A tryptophan on one of the target's helices is the most distinctive residue of this site, offering a broad aromatic face to an approaching binder. The target is alpha-ribazole phosphatase from Chitinibacteraceae, possibly just one domain of it, and the binder is a 122-residue nanobody. All structures and verdicts on binding here are computed, and none has been checked by experiment.

Target sequence: MRIALIRHFPVKDAAGLCYGQLDLPLAHATRVADIQPLRMALPGAVRVYSSPLSRCWQLAQLLDLAAQADDRLQELDFGRWEGRRWDEIGAMALDEWIASGYAATHGGEGLTDLQERVWQWADELAAAGQPEAIAITHAGVIRALWSRTRAWDACLAQPVPYGEIQWLDWPGTGQPGGPTTDYP

Starting nanobody: DVQLVESGGGSVQAGGSLRLSCAASGRTSSILQMAWFRQAPGKEREFVVAILRRSGTPSYADSVKGRFTISVDNAKDTVYLQMNSLKPEDTAVYYCAATFFPSYEAEEFQYWGLGTQVTVSS

Folding the sequences together gives this model.
Amino acid sequence: MRIALIRHFPVKDAAGLCYGQLDLPLAHATRVADIQPLRMALPGAVRVYSSPLSRCWQLAQLLDLAAQADDRLQELDFGRWEGRRWDEIGAMALDEWIASGYAATHGGEGLTDLQERVWQWADELAAAGQPEAIAITHAGVIRALWSRTRAWDACLAQPVPYGEIQWLDWPGTGQPGGPTTDYP
Amino acid sequence: DVQLVESGGGSVQAGGSLRLSCAASGRTSSILQMAWFRQAPGKEREFVVAILRRSGTPSYADSVKGRFTISVDNAKDTVYLQMNSLKPEDTAVYYCAATFFPSYEAEEFQYWGLGTQVTVSS
């Protein structure tokens, strides 16, 4: 299965804010001209999925896409950190979180929780025989999908620009050991 | 509780080289990623390069790939930006930035230096 992965555009009034699953809208500066290159690059006649969070859902609407919302495409749940500024959360809490391997020290989701729900979503689509999909989602979700086959540090290092298509071949398509895998 | 100090800016002719440094002090153990952004007059601040401190894994903007090289010295909490084959279009104030999670958008960075001027004359 091939997935077109799209990170939402910048959010309104979110500078320095930990927001995760906090429902923030797209910045009011997001215009049709800013999204037009993305609209022209997207494949037609493909099933479209979106995070239900407003910043993703509003982008789907601006692109005139008939998207299906899926809760598994939401960003990492940062628990009690959501709505706080990163500088107010403080370096000690952040050190603990990083040292834990990004566990749910904030009371939300750990990295493995995010990976599990995101991989389940992609595996279900592949098992249903979907040849292609579009997903409007978040940077954490895109990195979680990459991390099926890549080390997490490599996924973290890779840029996920706002509003750009990241193409991914999903390795969970599960080609059973059949004659086609052994022969031309 | 993190301070970033840039150095190494200056003026060079097109085709020249400069080396920028950014020293971090304070509670530096929480910093996952350090980056360079730049801002030309009348332009928005743009991403140039980032590095994950622990692995040394870099990420470059397309406009600087092959010309710029980032490195980290974790013993000194310092990142370096080697800028080669400089063009007049590289003229900007260069800002060091740090964050607790990977990002490439300026509004997602928590700590900023005051910037250092790079001027490339044609």

Residues are numbered sequentially along each chain, without an antibody numbering scheme. In the starting model, that tryptophan, Trp86, meets Phe100, Phe101 and Gln110 of the binder's third loop, CDR3. The binder's CDR2 lies against the target's Leu156, Ala157 and Pro159, while its Glu108 forms a salt bridge with the target's Arg7. This design is the current lead until another outperforms it.

## Position 104

Does Tyr104Phe, in CDR3, hurt the binder's predicted binding? No, it is essentially unchanged. The tyrosine rests against Pro159 in a target loop, and phenylalanine keeps that contact while also reaching Val160 and Pro161. The hydroxyl appears dispensable, and the wider nonpolar contact brings no clear gain. The starting design remains the current lead.

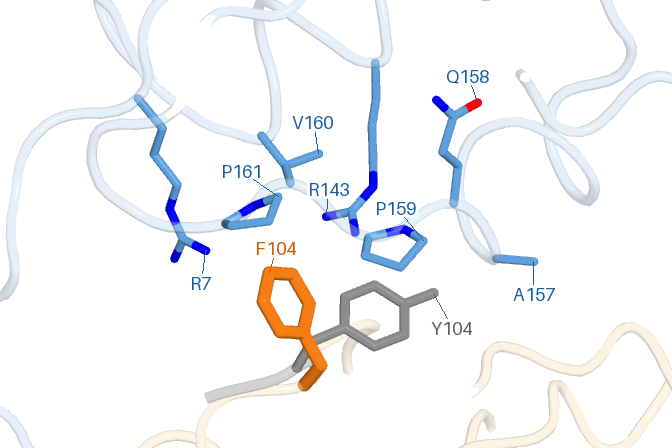
Tyr104Phe near the target's Pro159, Val160 and Pro161, with the old side chain in gray, the new one in orange and target residues in blue. The close-ups each come from a single predicted structure, whose polar contacts are dashed; the description keeps to bonds found in a majority of the models.

## Positions 30 and 105

Do Ser30Arg in CDR1 and Glu105Met in CDR3 together improve predicted binding to the target? No, they make it worse. In the current lead, Ser30 touches the target's Ala91 and Glu105 lies against its Tyr162. The variant cannot be placed reliably on the target, so its contacts are unknown. One change adds bulk and positive charge and the other removes a negative charge, but neither can be blamed individually. Both are dropped.

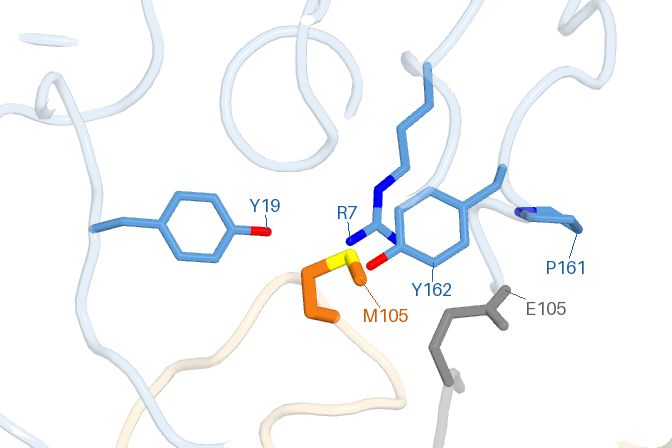
Glu105Met near the target's Arg7, Tyr19, Pro161 and Tyr162, with the variant laid onto the earlier design's pose.

## Position 102

Is it correct to say that the Pro102Glu variant outperforms the current lead in predicted binding? No, it underperforms. Pro102, in CDR3, sits against the target's Leu156, and with glutamate the model finds no dependable binding arrangement. A charged side chain is a poor partner for leucine, and losing the proline ring may also loosen the loop, though both explanations are inferences. Proline stays.

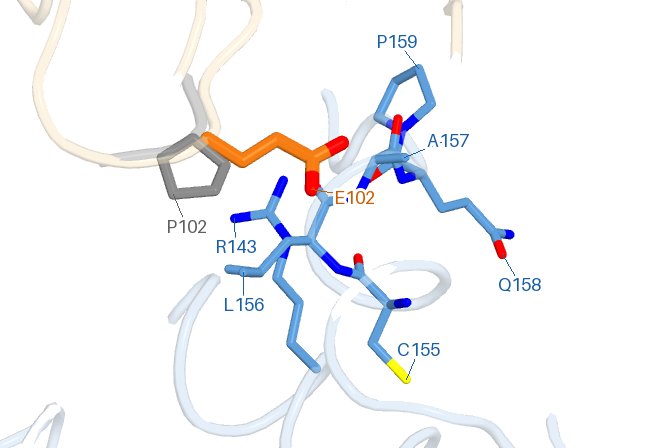
Pro102Glu near the target's Arg143, Leu156 and Pro159, with the variant laid onto the earlier design's pose.

## Position 103

Does Ser103Asp hurt predicted binding? No, it helps. This CDR3 serine has no consistent contact with the target, whereas aspartate forms a salt bridge with Arg7, on a target strand. The binder's Glu108 loses its own bridge to that arginine, so Arg7 effectively changes partners. The gain suggests that position 103 is the better place from which to offer it a negative charge. This design becomes the current lead.

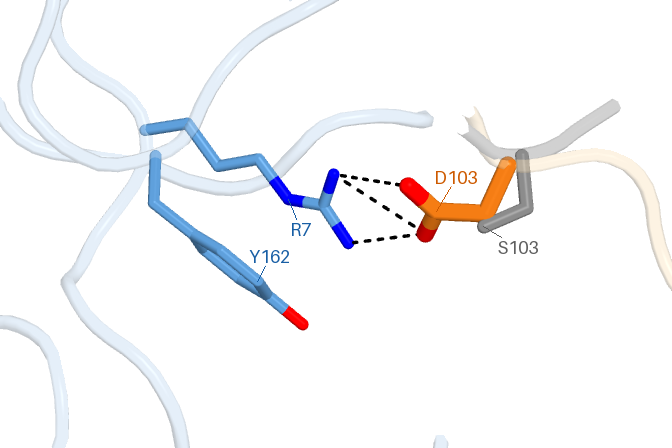
Ser103Asp with the target's Arg7 and Tyr162.

## Positions 104 and 111

Do Tyr104Thr and Tyr111Leu, both in CDR3, improve predicted binding? No, the pair is roughly neutral. Threonine still contacts the target's Pro159, as the tyrosine does. Tyr111 only grazes the target's Asp87, and leucine makes no lasting contact. Neither aromatic ring seems essential, although opposing effects could cancel within the pair. The current lead is unchanged.

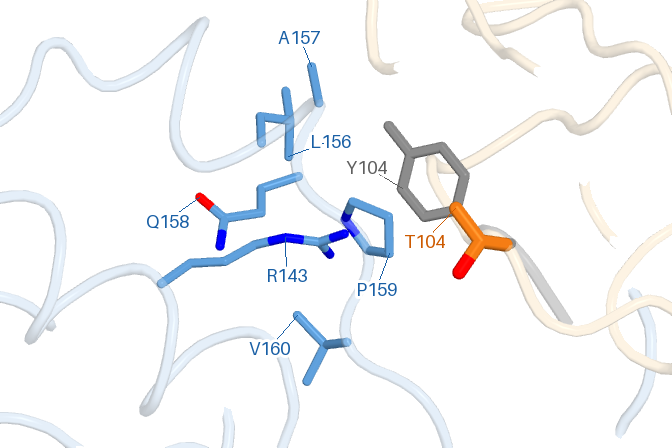
Tyr104Thr with the target's Arg143 and the stretch from Leu156 to Val160.

## Position 110

Is the Gln110Gly variant predicted to outperform the current lead? No, the two are on par. In the current lead, this CDR3 glutamine just brushes Gly16 in a target loop, and glycine gives up even that. Such a marginal contact apparently contributes little. The change is not kept.

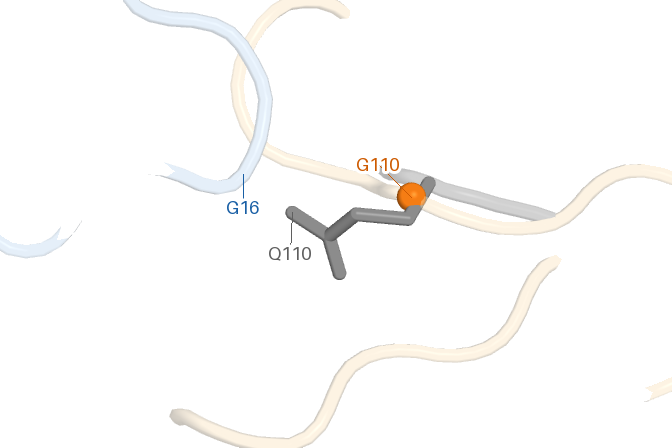
Gln110Gly with the target's Gly16.

## Position 100

Does Phe100Thr, in CDR3, hurt predicted binding? No, it stays about the same. Phenylalanine lies against the target's Trp86 and Asp87, while the smaller threonine only skims Leu94, and the binder settles into a different pose.

The hydrogen bond to the backbone of the target's Ala157 passes from the binder's Ser59 to its Gln33. The framework residue Phe47 meets the target's Pro159, the binder's Thr57 moves from Ala157 to Asp153, and its Phe101 loses touch with Trp97. The gains may offset the losses, so a neutral result does not show that the ring is idle. Phe100 stays.

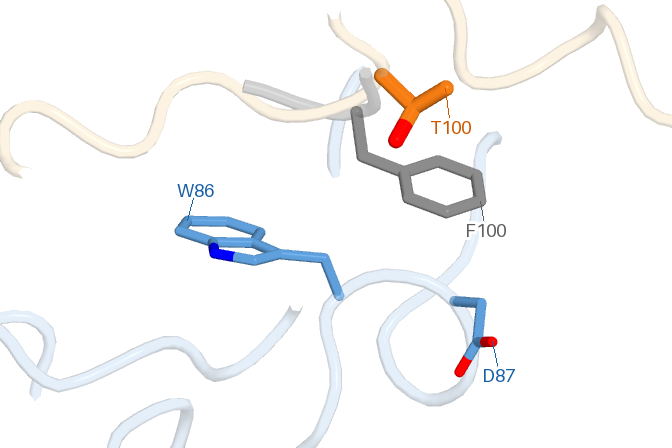
Phe100Thr with the target's Trp86 and Asp87.

## Position 104 again

Does Tyr104Gly improve predicted binding to the target? Yes. Where tyrosine presses on the target's Pro159, glycine makes only glancing contact with Arg7, Arg143, Pro159 and Val160, and the pose shifts. The binder's Phe47 now covers Pro159, its Leu32 gains contact with Leu94, and Gln33 replaces Ser59 in bonding to the Ala157 backbone. The contacts of the binder's Ser30 with Ala91 and Thr57 with Ala157 disappear.

Since the phenylalanine and threonine variants are neutral, removing the side chain altogether may give the loop room or flexibility that those residues do not. Phe100Thr produces a partly similar rearrangement without a gain, so the new contacts alone may not be the whole explanation. This design becomes the current lead.

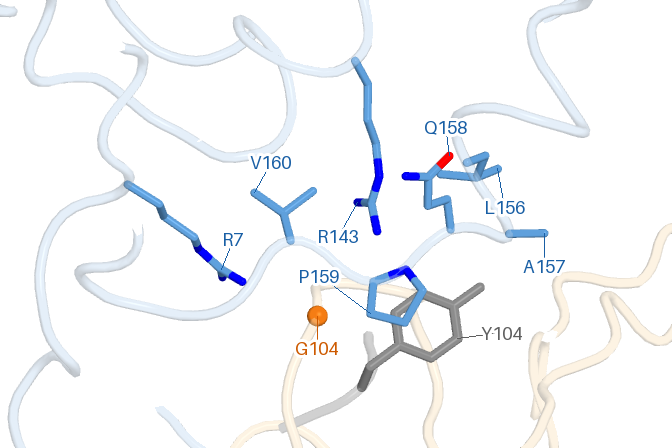
Tyr104Gly with the target's Arg7, Arg143, Pro159 and Val160.

## Position 32

Is it correct to say that the Leu32Arg variant outperforms the current lead in predicted binding? No, it falls short. This CDR1 leucine nestles against Leu94 and Ile98 on a target helix. Arginine instead forms a salt bridge with Asp95 and a hydrogen bond to the Ala91 backbone. Those bonds look attractive, but polar groups must give up water to make them, and they probably do not repay the lost hydrophobic contact. Leucine stays.

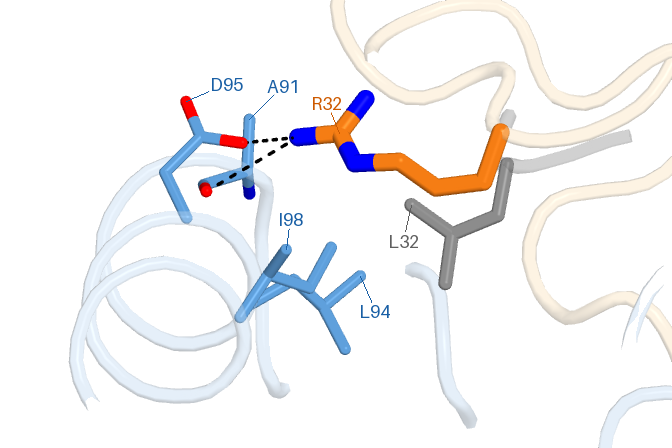
Leu32Arg with the target's Ala91, Leu94, Asp95 and Ile98.

## Positions 105 and 110

Do Glu105Tyr and Gln110Met, both in CDR3, hurt predicted binding? No, together they help. Glu105 lies against the target's Pro161 and Tyr162, whereas tyrosine only lightly touches Arg7. At position 110, glutamine and methionine both rest on the target's Gly16. These contacts do not explain the gain. The pair makes the loop less polar, which could ease its burial, but neither change is tested alone. Both are carried forward in the new current lead.

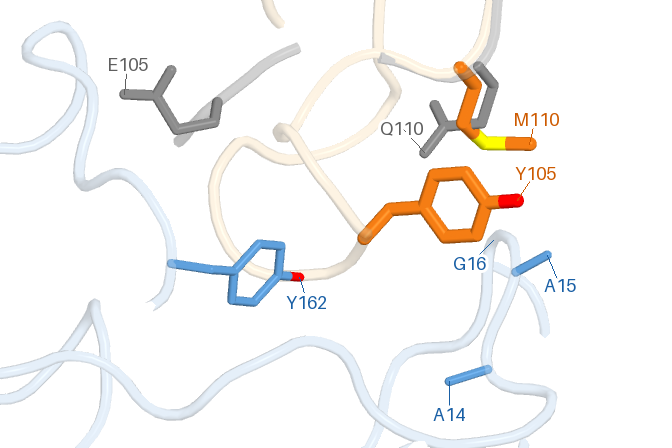
Glu105Tyr and Gln110Met near the target's Ala14, Ala15, Gly16 and Tyr162, with the old binder laid onto the new pose.

## Position 105

Does Tyr105Trp improve predicted binding? No, it makes it far worse. In place of tyrosine's faint contact with the target's Arg7, tryptophan reaches Leu76, Phe78, Trp97, Gly140 and Trp152, hydrogen-bonds to Glu75, and makes a backbone hydrogen bond with Trp86.

The pose moves, however. The binder's Phe101 leaves Leu156 and picks up Leu94, and its Glu107 bonds to Tyr162. Its Asp103 loses a backbone hydrogen bond to Arg7, while also escaping the like-charged Glu75. The larger ring seems to win its contacts by displacing a better overall arrangement. Tyrosine stays.

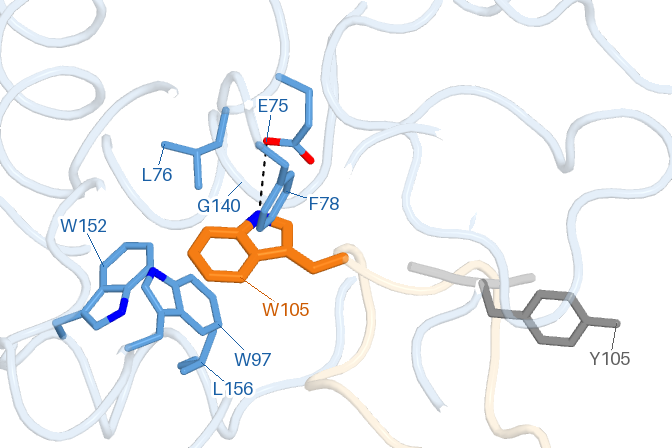
Tyr105Trp among the target's Glu75, Leu76, Phe78, Trp97 and Trp152, with the old binder laid onto the new pose.

## Position 50

Is the Ala50Gln variant predicted to outperform the current lead? No, it underperforms by a wide margin. This CDR2 alanine is only just within reach of the target's Ala157. Glutamine presses against that residue and hydrogen-bonds to its backbone, but the binder's Gln33 loses its own bond there. The pose shifts, and the binder's Asp103 moves away from Glu75 and loses its backbone bond to Arg7. The longer side chain probably crowds a spot that Gln33 already serves. Alanine stays.

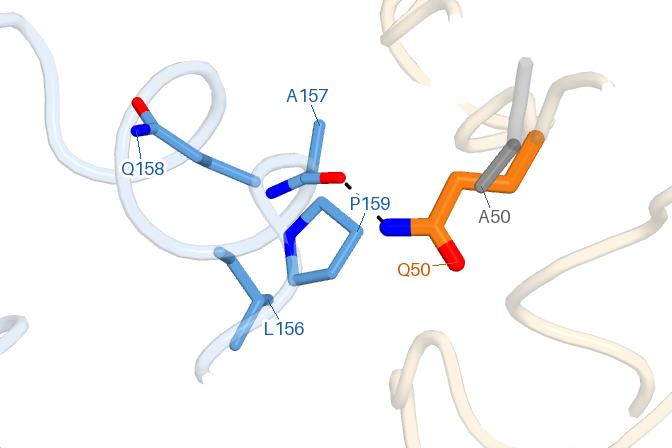
Ala50Gln with the target's Leu156, Ala157, Gln158 and Pro159.

## Positions 102 and 110

Do Pro102Ala and Met110Gly, both in CDR3, hurt predicted binding? Yes, severely. Proline's contact with the target's Leu156 gives way to a slight touch of alanine on Trp86, and glycine loses methionine's contact with Gly16. As the binder repositions, its Phe47 leaves Pro159, Ser59 leaves Ala157 and Phe100 leaves Trp86. Its Ser29 meets Gly90 and Ala91, and its Arg27 approaches the target's like-charged Arg85.

Losing the proline is a plausible cause, given the earlier result with glutamate. Still, glycine at position 110 is known to be tolerated only in an older design, so the effects cannot be separated. Neither change is kept.

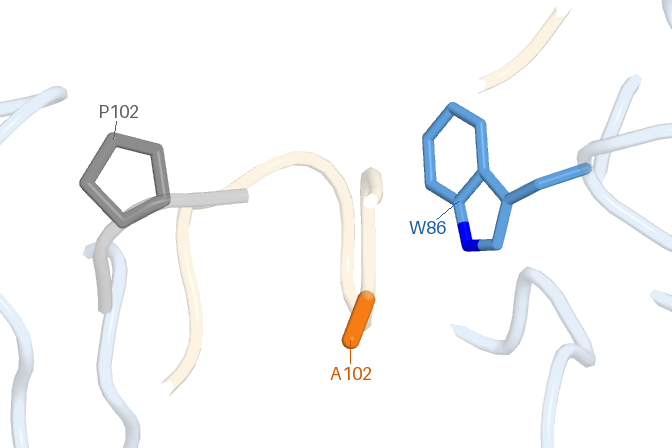
Pro102Ala near the target's Trp86, with the old binder laid onto the new pose.

## Position 106

Does Ala106Tyr improve predicted binding to the target? No, it makes it worse. Neither residue at this CDR3 position holds a contact with the target, and the only addition elsewhere is between the binder's Phe100 and the target's Leu94. The contacts leave the decline unexplained, though a bulky ring might disturb the loop's shape. Alanine stays.

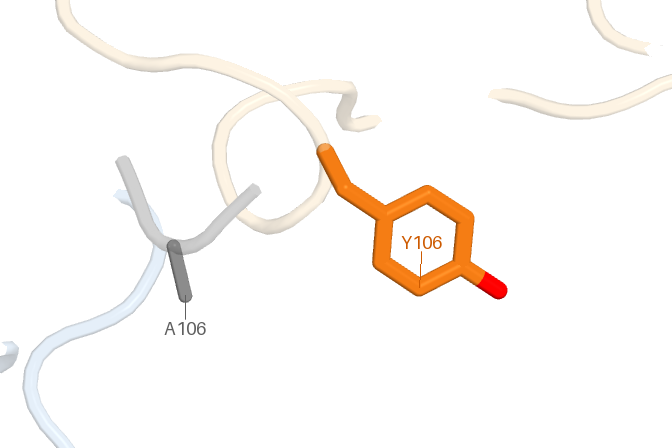
Ala106Tyr with the old binder laid onto the new pose and no target residue near enough to draw.

## Position 101

Is it correct to say that the Phe101Val variant outperforms the current lead in predicted binding? No, it does far worse. This CDR3 phenylalanine fits among the target's Phe78, Trp86, Trp97 and Leu156, and valine retains only Trp86. The pose shifts and the binder's Met110 also reaches Trp86, without making up the loss. Valine is hydrophobic too, but apparently too short to span this aromatic cluster. Phenylalanine stays.

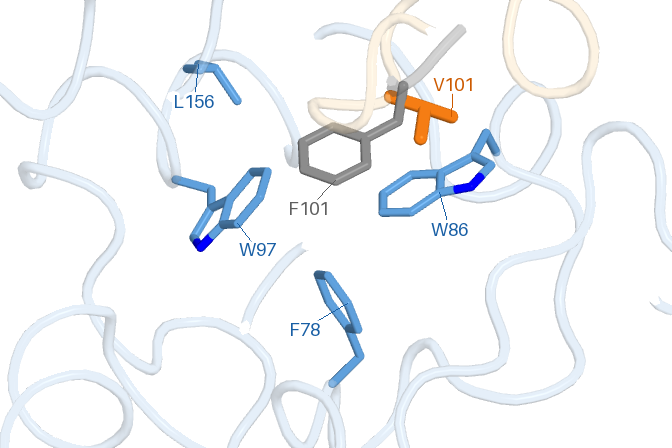
Phe101Val with the target's Phe78, Trp86, Trp97 and Leu156.

## The resulting design

The best design carries Ser103Asp, Tyr104Gly, Glu105Tyr and Gln110Met, all in CDR3. Its predicted binding is far better than the starting design's, and its interface is modelled with confidence.

Final nanobody: DVQLVESGGGSVQAGGSLRLSCAASGRTSSILQMAWFRQAPGKEREFVVAILRRSGTPSYADSVKGRFTISVDNAKDTVYLQMNSLKPEDTAVYYCAATFFPDGYAEEFMYWGLGTQVTVSS

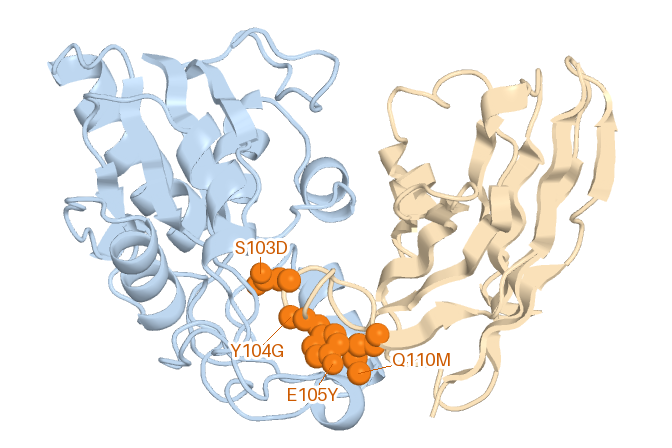
The final complex, with the target in pale blue, the binder in pale orange and the side chains that differ from the start as orange spheres.

## What this target wants

The predictions favor a hydrophobic center, with a large aromatic ring at binder position 101 against the target's Phe78, Trp86, Trp97 and Leu156, and proline at 102 beside Leu156. They also favor aspartate at 103 to pair with the target's Arg7, despite the nearby Glu75, and glycine at 104. Tyr105 and Met110 are supported only as a pair, and position 100 tolerates threonine in an earlier design.

Around this center, the models prefer the binder's nonpolar Leu32 against the target's Ile98, and a small residue at 50 that lets Gln33 bond to the Ala157 backbone. The binder's Phe47 covers Pro159, its Leu52 lies along Asp153, Leu156 and Ala157, and its Arg54 pairs with Asp95, though these binder residues are never varied.

The predictions disfavor charge at binder positions 32 and 102, shrinking 101 to valine, and extra bulk such as glutamine at 50, tryptophan at 105 or tyrosine at 106. On this target, a side chain that gains contacts of its own can still lower predicted binding when it costs the binder those it already has.